# Sequence changes in a minibinder against a DUF4878 protein

The target is a DUF4878 domain-containing protein from Pseudonocardiaceae.

Target sequence: MRYMPAVAVFCVLGGLTACGSDQPVANSPTSSAVNSPTSAPVAASTTTDPSAEIEAAVRAYSDAYLNGQGEAYDMLSVRCKERMTRLSFIELVTLAKQTLGPQQISTFKIDQQAGDLARVTYTYAAKPEIDQRSEPWVREDAVWKQDDC

Starting binder sequence: QALAELGQESEEDRRNLLYLFREVAKSPEVREALREYVENGGDEESVEKAVKAVFKQVHPIIGNSVKLAIAYARFLMKNGWEGVLDVIAELM

Predicted structure:
Amino acid sequence: MRYMPAVAVFCVLGGLTACGSDQPVANSPTSSAVNSPTSAPVAASTTTDPSAEIEAAVRAYSDAYLNGQGEAYDMLSVRCKERMTRLSFIELVTLAKQTLGPQQISTFKIDQQAGDLARVTYTYAAKPEIDQRSEPWVREDAVWKQDDC
Amino acid sequence: QALAELGQESEEDRRNLLYLFREVAKSPEVREALREYVENGGDEESVEKAVKAVFKQVHPIIGNSVKLAIAYARFLMKNGWEGVLDVIAELM
């Protein structure tokens, strides 16, 4: 049961409890002698909290998808657009609206993030059968895109 | 040949997909569009016609069945519309 209707994909949960074993942060910061030499960065601007940015993108995608909005296709990564045409995607979101309807994400967490790659897990309290686990997202041109195809 | 891709699905999904695709293949509109799709080698016009005919039939057969919708969506994500059209054409 690897495929979910929502594009997301991988697992159906069944019994696969992958993961988790790894603190993605290996934290031996030292091992890369390259300590951030950047001393400059100042709080003010930055904390564009990467987790908030990813969460906002995921929530926007989920909302558009479950409302049957074909424009969610533009939130896919280039790699996923090469594997799925807009026509096929529109059918998927139309079916999601027909069979599930709009649903709100009830929990969200980032499982891993490294640069422009992230994996996220999120749930839907009213429809746990479409919960997504370890869903890959990629940042392209400063915008987080869904990369699970 | 395209039927081999159904063999990659779980047994439950394969059963649901066969049910769905056989029901879709009964539609005269789908059968005509898929015959043109095969005869024209998948040119753009025949593809669009076949996709529309197939998707129009899929929706009422799926109805509110989450199981059918999930099996169909998984197959479509993995194989694209070409995979869907090719399997249904082989079932005709």

Nothing here has been measured in a lab: the structures and the effects on binding are all computed predictions.

## G63A

Replacing the binder's loop residue G63 with alanine is predicted to be very harmful. In the parent sequence, meaning the best design so far, this glycine makes a backbone hydrogen bond to target Q98. With alanine, the binder can no longer be placed reliably on the target.

Glycine allows backbone shapes that strain other residues, and it fits where even a methyl group would be crowded. The loop may need either property to approach Q98. The parent sequence keeps G63.

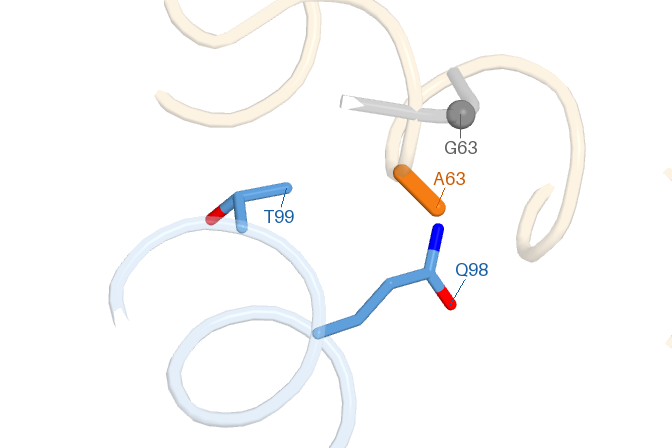
G63A laid onto the parent's pose, with the old residue in gray, the new side chain in orange, and target Q98 and T99 in blue. Throughout, dashed lines are the polar contacts of just the one model drawn; a bond that most other predictions lack is treated as absent in the text.

## F55W

The change F55W, in the binder's fourth helix, is predicted to be harmful. The original phenylalanine rests against target E91, while the tryptophan mutant has no dependable bound arrangement from which to read contacts. The larger double ring may be hard to fit beside the target's helix. F55 stays.

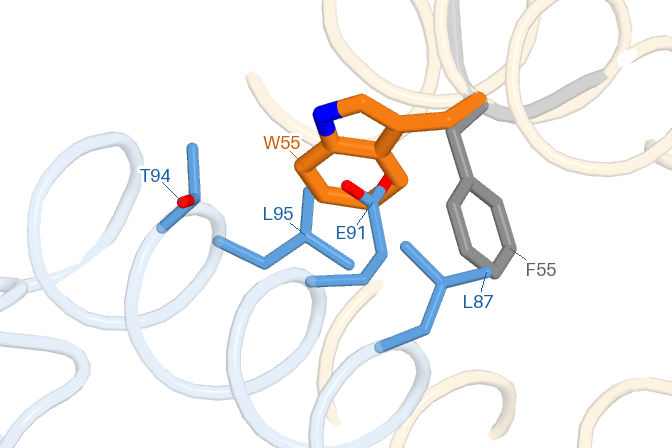
F55W laid onto the parent's pose, beside target L87, E91, T94 and L95.

## F55V

Valine at the same position is predicted to be helpful. V55 lies against target E91, as phenylalanine does, and elsewhere binder I62 loses its contact with target L95.

These contacts do not explain the gain, though they show that reaching E91 does not require an aromatic ring. The F55V mutant becomes the parent sequence.

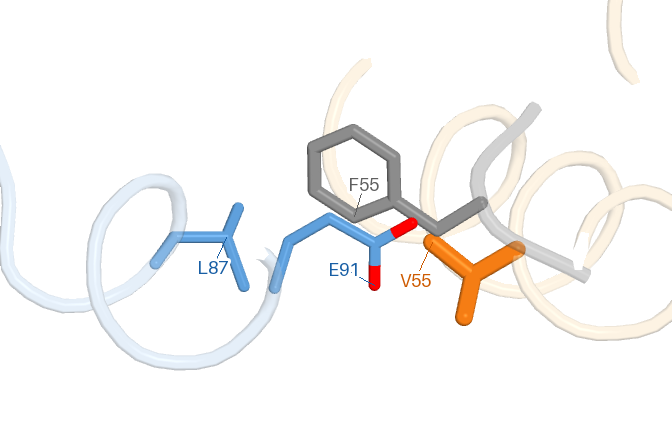
F55V with target L87 and E91.

## N64H

In the binder loop next to G63, N64H is predicted to be harmful. The asparagine only brushes target Q98 and T99. Histidine sits against target L66, Y124, I130 and Q132 and forms hydrogen bonds to Y124 and Q132.

Those richer contacts belong to a different placement of the whole binder, which presumably gives up more than the histidine gains. One well-connected residue can sit in a poorer complex. The change is dropped.

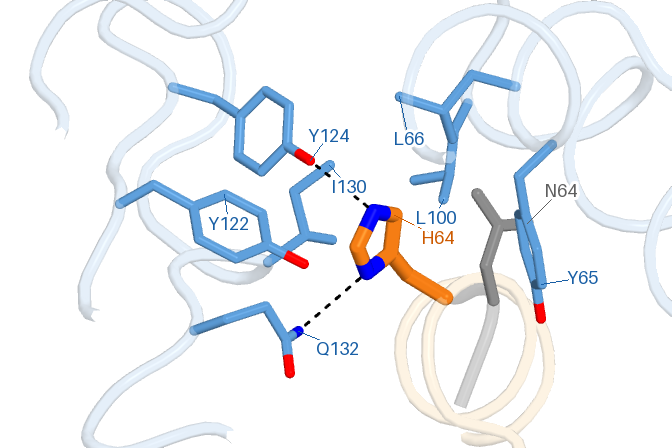
N64H with the parent laid onto the new pose, among target residues including L66, Y124, I130 and Q132.

## A73P

Proline in place of A73, in the binder's fifth helix, is predicted to do a great deal of harm. The alanine contacts target V12, and the mutant has no trustworthy position on the target.

Proline lacks the backbone amide hydrogen that a helix uses for hydrogen bonding, and its ring tends to kink the chain. It probably distorts a helix that supplies much of the binding surface. A73 is retained.

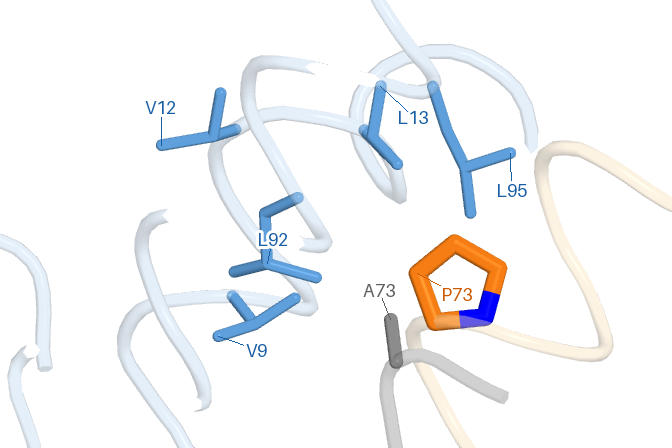
A73P near target V9, V12, L13, L92 and L95.

## V51E

The prediction for V51E, in the binder's fourth helix, is that it is harmful. Valine makes a nonpolar contact with target L87, which glutamate hardly reaches. The binder shifts: its H59 and I62 pick up target L95, while its W81 leaves target L87.

A carboxylate is a poor partner for leucine, and it may also be repelled by target E91, one helical turn away. The parent sequence is unchanged.

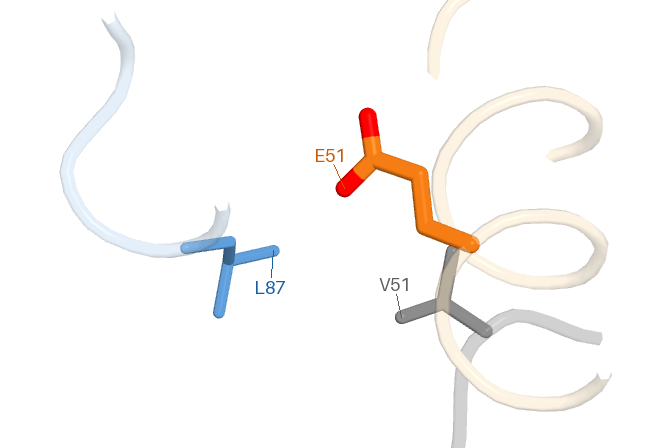
V51E beside target L87.

## V51R

Arginine at position 51 is predicted to be helpful. It maintains the contact with target L87, plausibly through the hydrocarbon stretch of its long side chain. Binder W81 loses L87 here too, so that loss alone is unlikely to explain the glutamate result.

The contrast suggests that positive charge suits the neighborhood of target E91, although this mutant shows no salt bridge from R51. V51R joins F55V in the parent sequence.

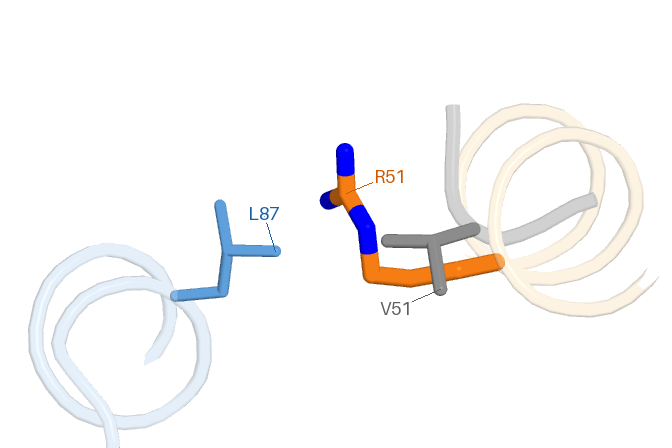
V51R beside target L87.

## V55F and A69F

This mutant combines V55F, which restores the starting residue, with A69F in the binder's fifth helix, and the pair is predicted to be helpful. Position 55 contacts target E91 either way. A69 only grazes target F10, L95 and T99, whereas F69 settles against target L92, L95, A96, T99 and L100, a largely nonpolar patch well suited to a phenyl ring.

The binder also shifts. Its R51 trades target L87 for a salt bridge with E91. Its H59 gives up both packing and a hydrogen bond with E91, and instead leans on target L95 and hydrogen-bonds to Q98.

Filling the patch is a tempting explanation, especially since valine outranks phenylalanine at 55 in the starting background. But neither change is tested alone on this parent, so the credit belongs to the pair. Both are carried forward.

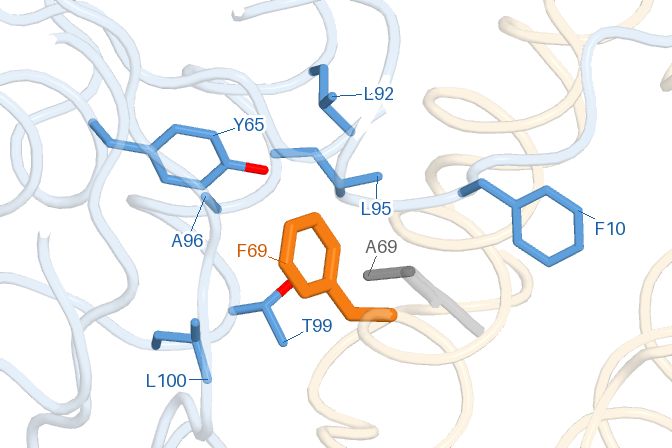
A69F among target F10, Y65, L92, L95, A96, T99 and L100.

## F55R

Changing the restored F55 to arginine is predicted to be harmful. R55 stays against target E91 and adds a salt bridge to it, but binder R51 loses its own bridge and returns to target L87. Binder H59 regains contact with E91 and swaps its hydrogen bond to target Q98 for a backbone one, while binder G63 loses a backbone hydrogen bond to target T99.

The arginines appear to compete for one glutamate, so the salt bridge merely changes hands while nearby contacts are disturbed. F55 remains.

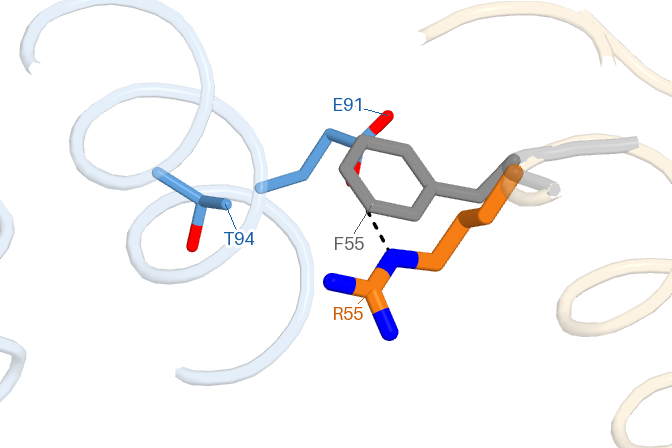
F55R with the parent laid onto the new pose, next to target E91 and T94.

## F55D

With aspartate at 55, the predicted harm is large. D55 still touches target E91, which now puts like charges close together. The binder shifts, and its F69 loses target L92. Binder H59 gains contact with target T94 and a backbone hydrogen bond to Q98, and binder W81 hydrogen-bonds to target S88, but these evidently do not compensate.

Charge repulsion is the likely culprit. Across the variants at 55, uncharged side chains no larger than phenylalanine fare best. The parent sequence stands.

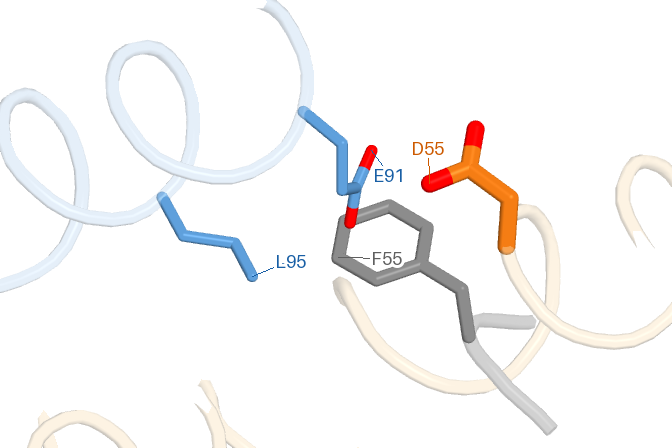
F55D with target E91 and L95.

## K49R

K49R, in the binder's fourth helix, is predicted to be harmless, with no real gain either. Neither lysine nor arginine makes a lasting contact with the target, and the positive charge is preserved, so the interface has little reason to respond. The parent sequence keeps K49.

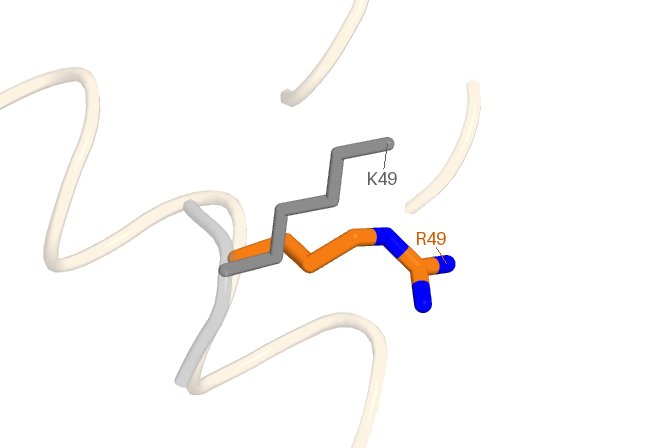
K49R, with no target residue near enough to draw.

## E82D

Shortening E82 to aspartate in the binder's sixth helix is predicted to be neutral. Both residues are acidic, and neither engages the target consistently. A conservative swap at such a position would be expected to matter little for binding. It is not adopted.

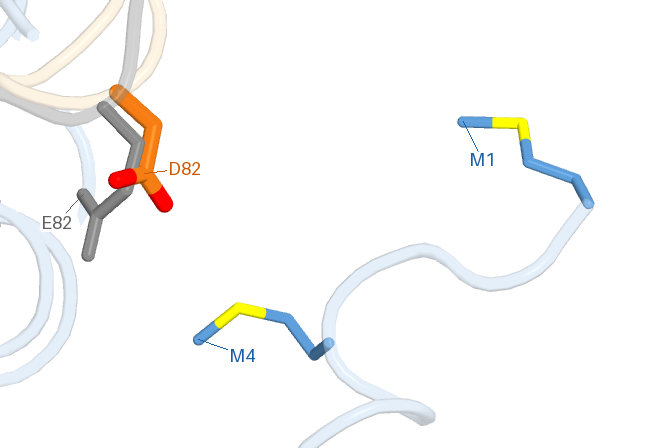
E82D with target M1 and M4.

## F69M

Methionine in place of binder F69 is predicted to be harmless, leaving the design about level with its parent. M69 holds on to target L95, A96, T99 and L100 but lacks the ring's contact with L92.

The patch therefore seems to accept a sizable hydrophobic side chain whether or not it is aromatic, and flexible methionine can cover much of the same surface. With no gain, F69 stays.

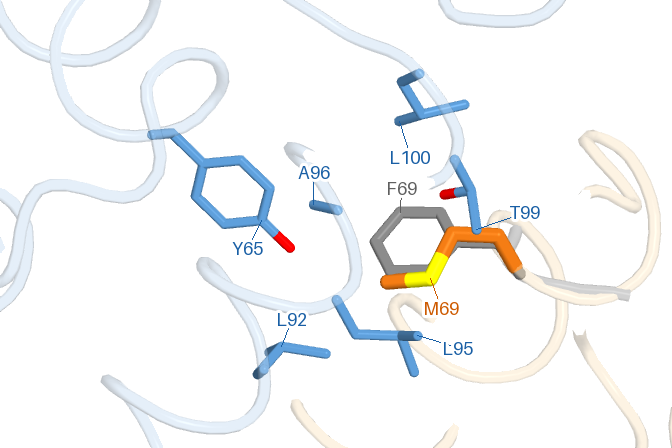
F69M among target Y65, L92, L95, A96, T99 and L100.

## I70V

Trimming I70 to valine in the binder's fifth helix is predicted to make little difference. Isoleucine lies against E129 and I130 in a target loop, and valine, one carbon smaller, only skims them. That suggests close packing here contributes little. The parent sequence retains I70.

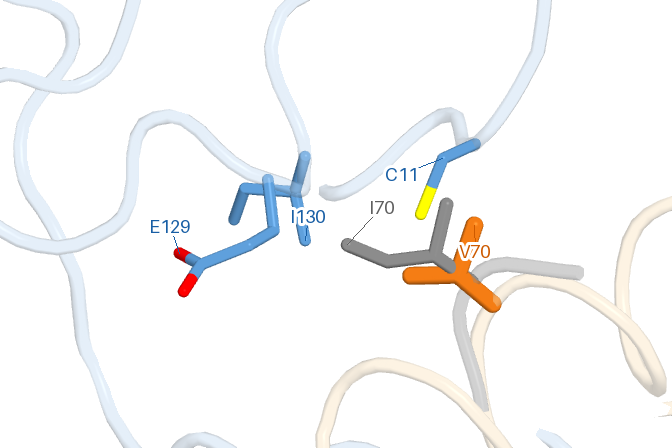
I70V near target C11, E129 and I130.

## M77S

Further along the same helix, M77S is predicted to be severely harmful. Methionine nestles among the target's L76, M84, F89 and L92, all hydrophobic. Serine makes only glancing contact with target R83, M84, L92 and C149. The binder shifts, bringing its F55 against target L95.

A short polar side chain probably leaves this greasy pocket unfilled. Set beside I70V, the result shows how much the cost of lost packing can vary from site to site. M77 is kept.

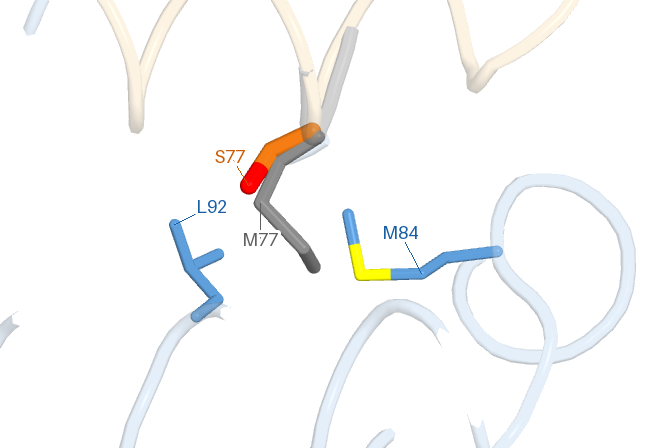
M77S with the parent laid onto the new pose, beside target M84 and L92.

## W81I

Swapping W81 for isoleucine in the binder's sixth helix is predicted to be helpful. Both side chains make only faint contact with target S88, so the differences lie elsewhere. Binder R51 now lies against target L87 and E91, and binder F55 reaches target L95, while binder Y72 loses target L92.

Removing a bulky ring at the rim may let the fourth helix seat more closely, though the contacts of position 81 itself do not explain the gain. The change is carried forward.

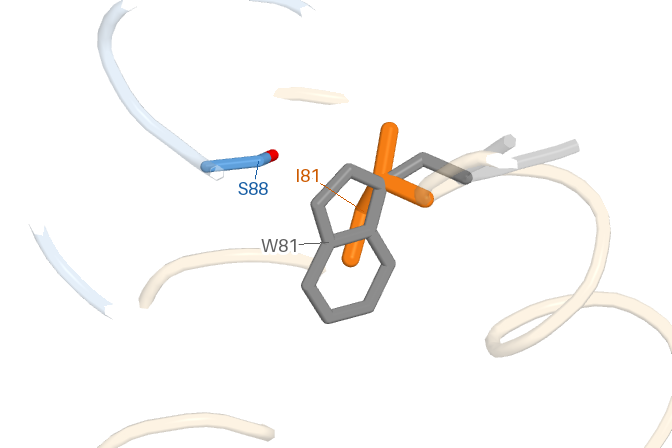
W81I beside target S88.

## The best design

The W81I mutant is the best of the series and is predicted to be far better than the start. It carries V51R, A69F and W81I, with position 55 back at phenylalanine, and its interface is modelled with confidence.

Final binder sequence: QALAELGQESEEDRRNLLYLFREVAKSPEVREALREYVENGGDEESVEKARKAVFKQVHPIIGNSVKLFIAYARFLMKNGIEGVLDVIAELM

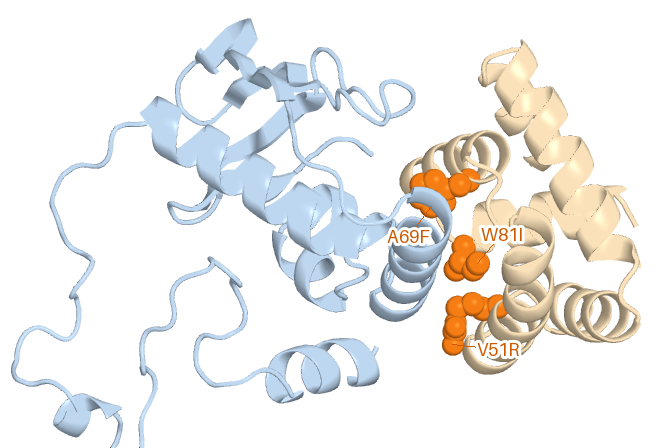
The whole final complex, with the target in pale blue, the binder in pale orange and the side chains that differ from the start as orange spheres.

## What this target wants from a binder

The predictions favor a hydrophobic face on the binder's fifth helix. Position 77 suits a long nonpolar side chain such as methionine against target M84, F89 and L92. Position 69 takes phenylalanine or methionine on the patch around target L95, A96, T99 and L100. Binder V66, Y72 and L76 extend this face but are not varied here, and position 70 accepts isoleucine or valine.

On the fourth helix, the predictions favor arginine at 51, where it can both touch target L87 and pair with E91, and valine or phenylalanine at 55. Binder V58 and H59 cover target L95, and H59 hydrogen-bonds to target Q98. In the following loop, glycine at 63 supplies backbone hydrogen bonds to target Q98 and T99. At the rim, isoleucine is preferred to tryptophan at binder position 81.

The binder changes predicted to cost most are alanine at 63, proline at 73, serine at 77 and aspartate at 55. Glutamate at 51, histidine at 64, and tryptophan or arginine at 55 are also disfavored. Overall, the predictions favor keeping the helices and glycine loop intact, covering the target's nonpolar surface, and keeping negative charge away from target E91.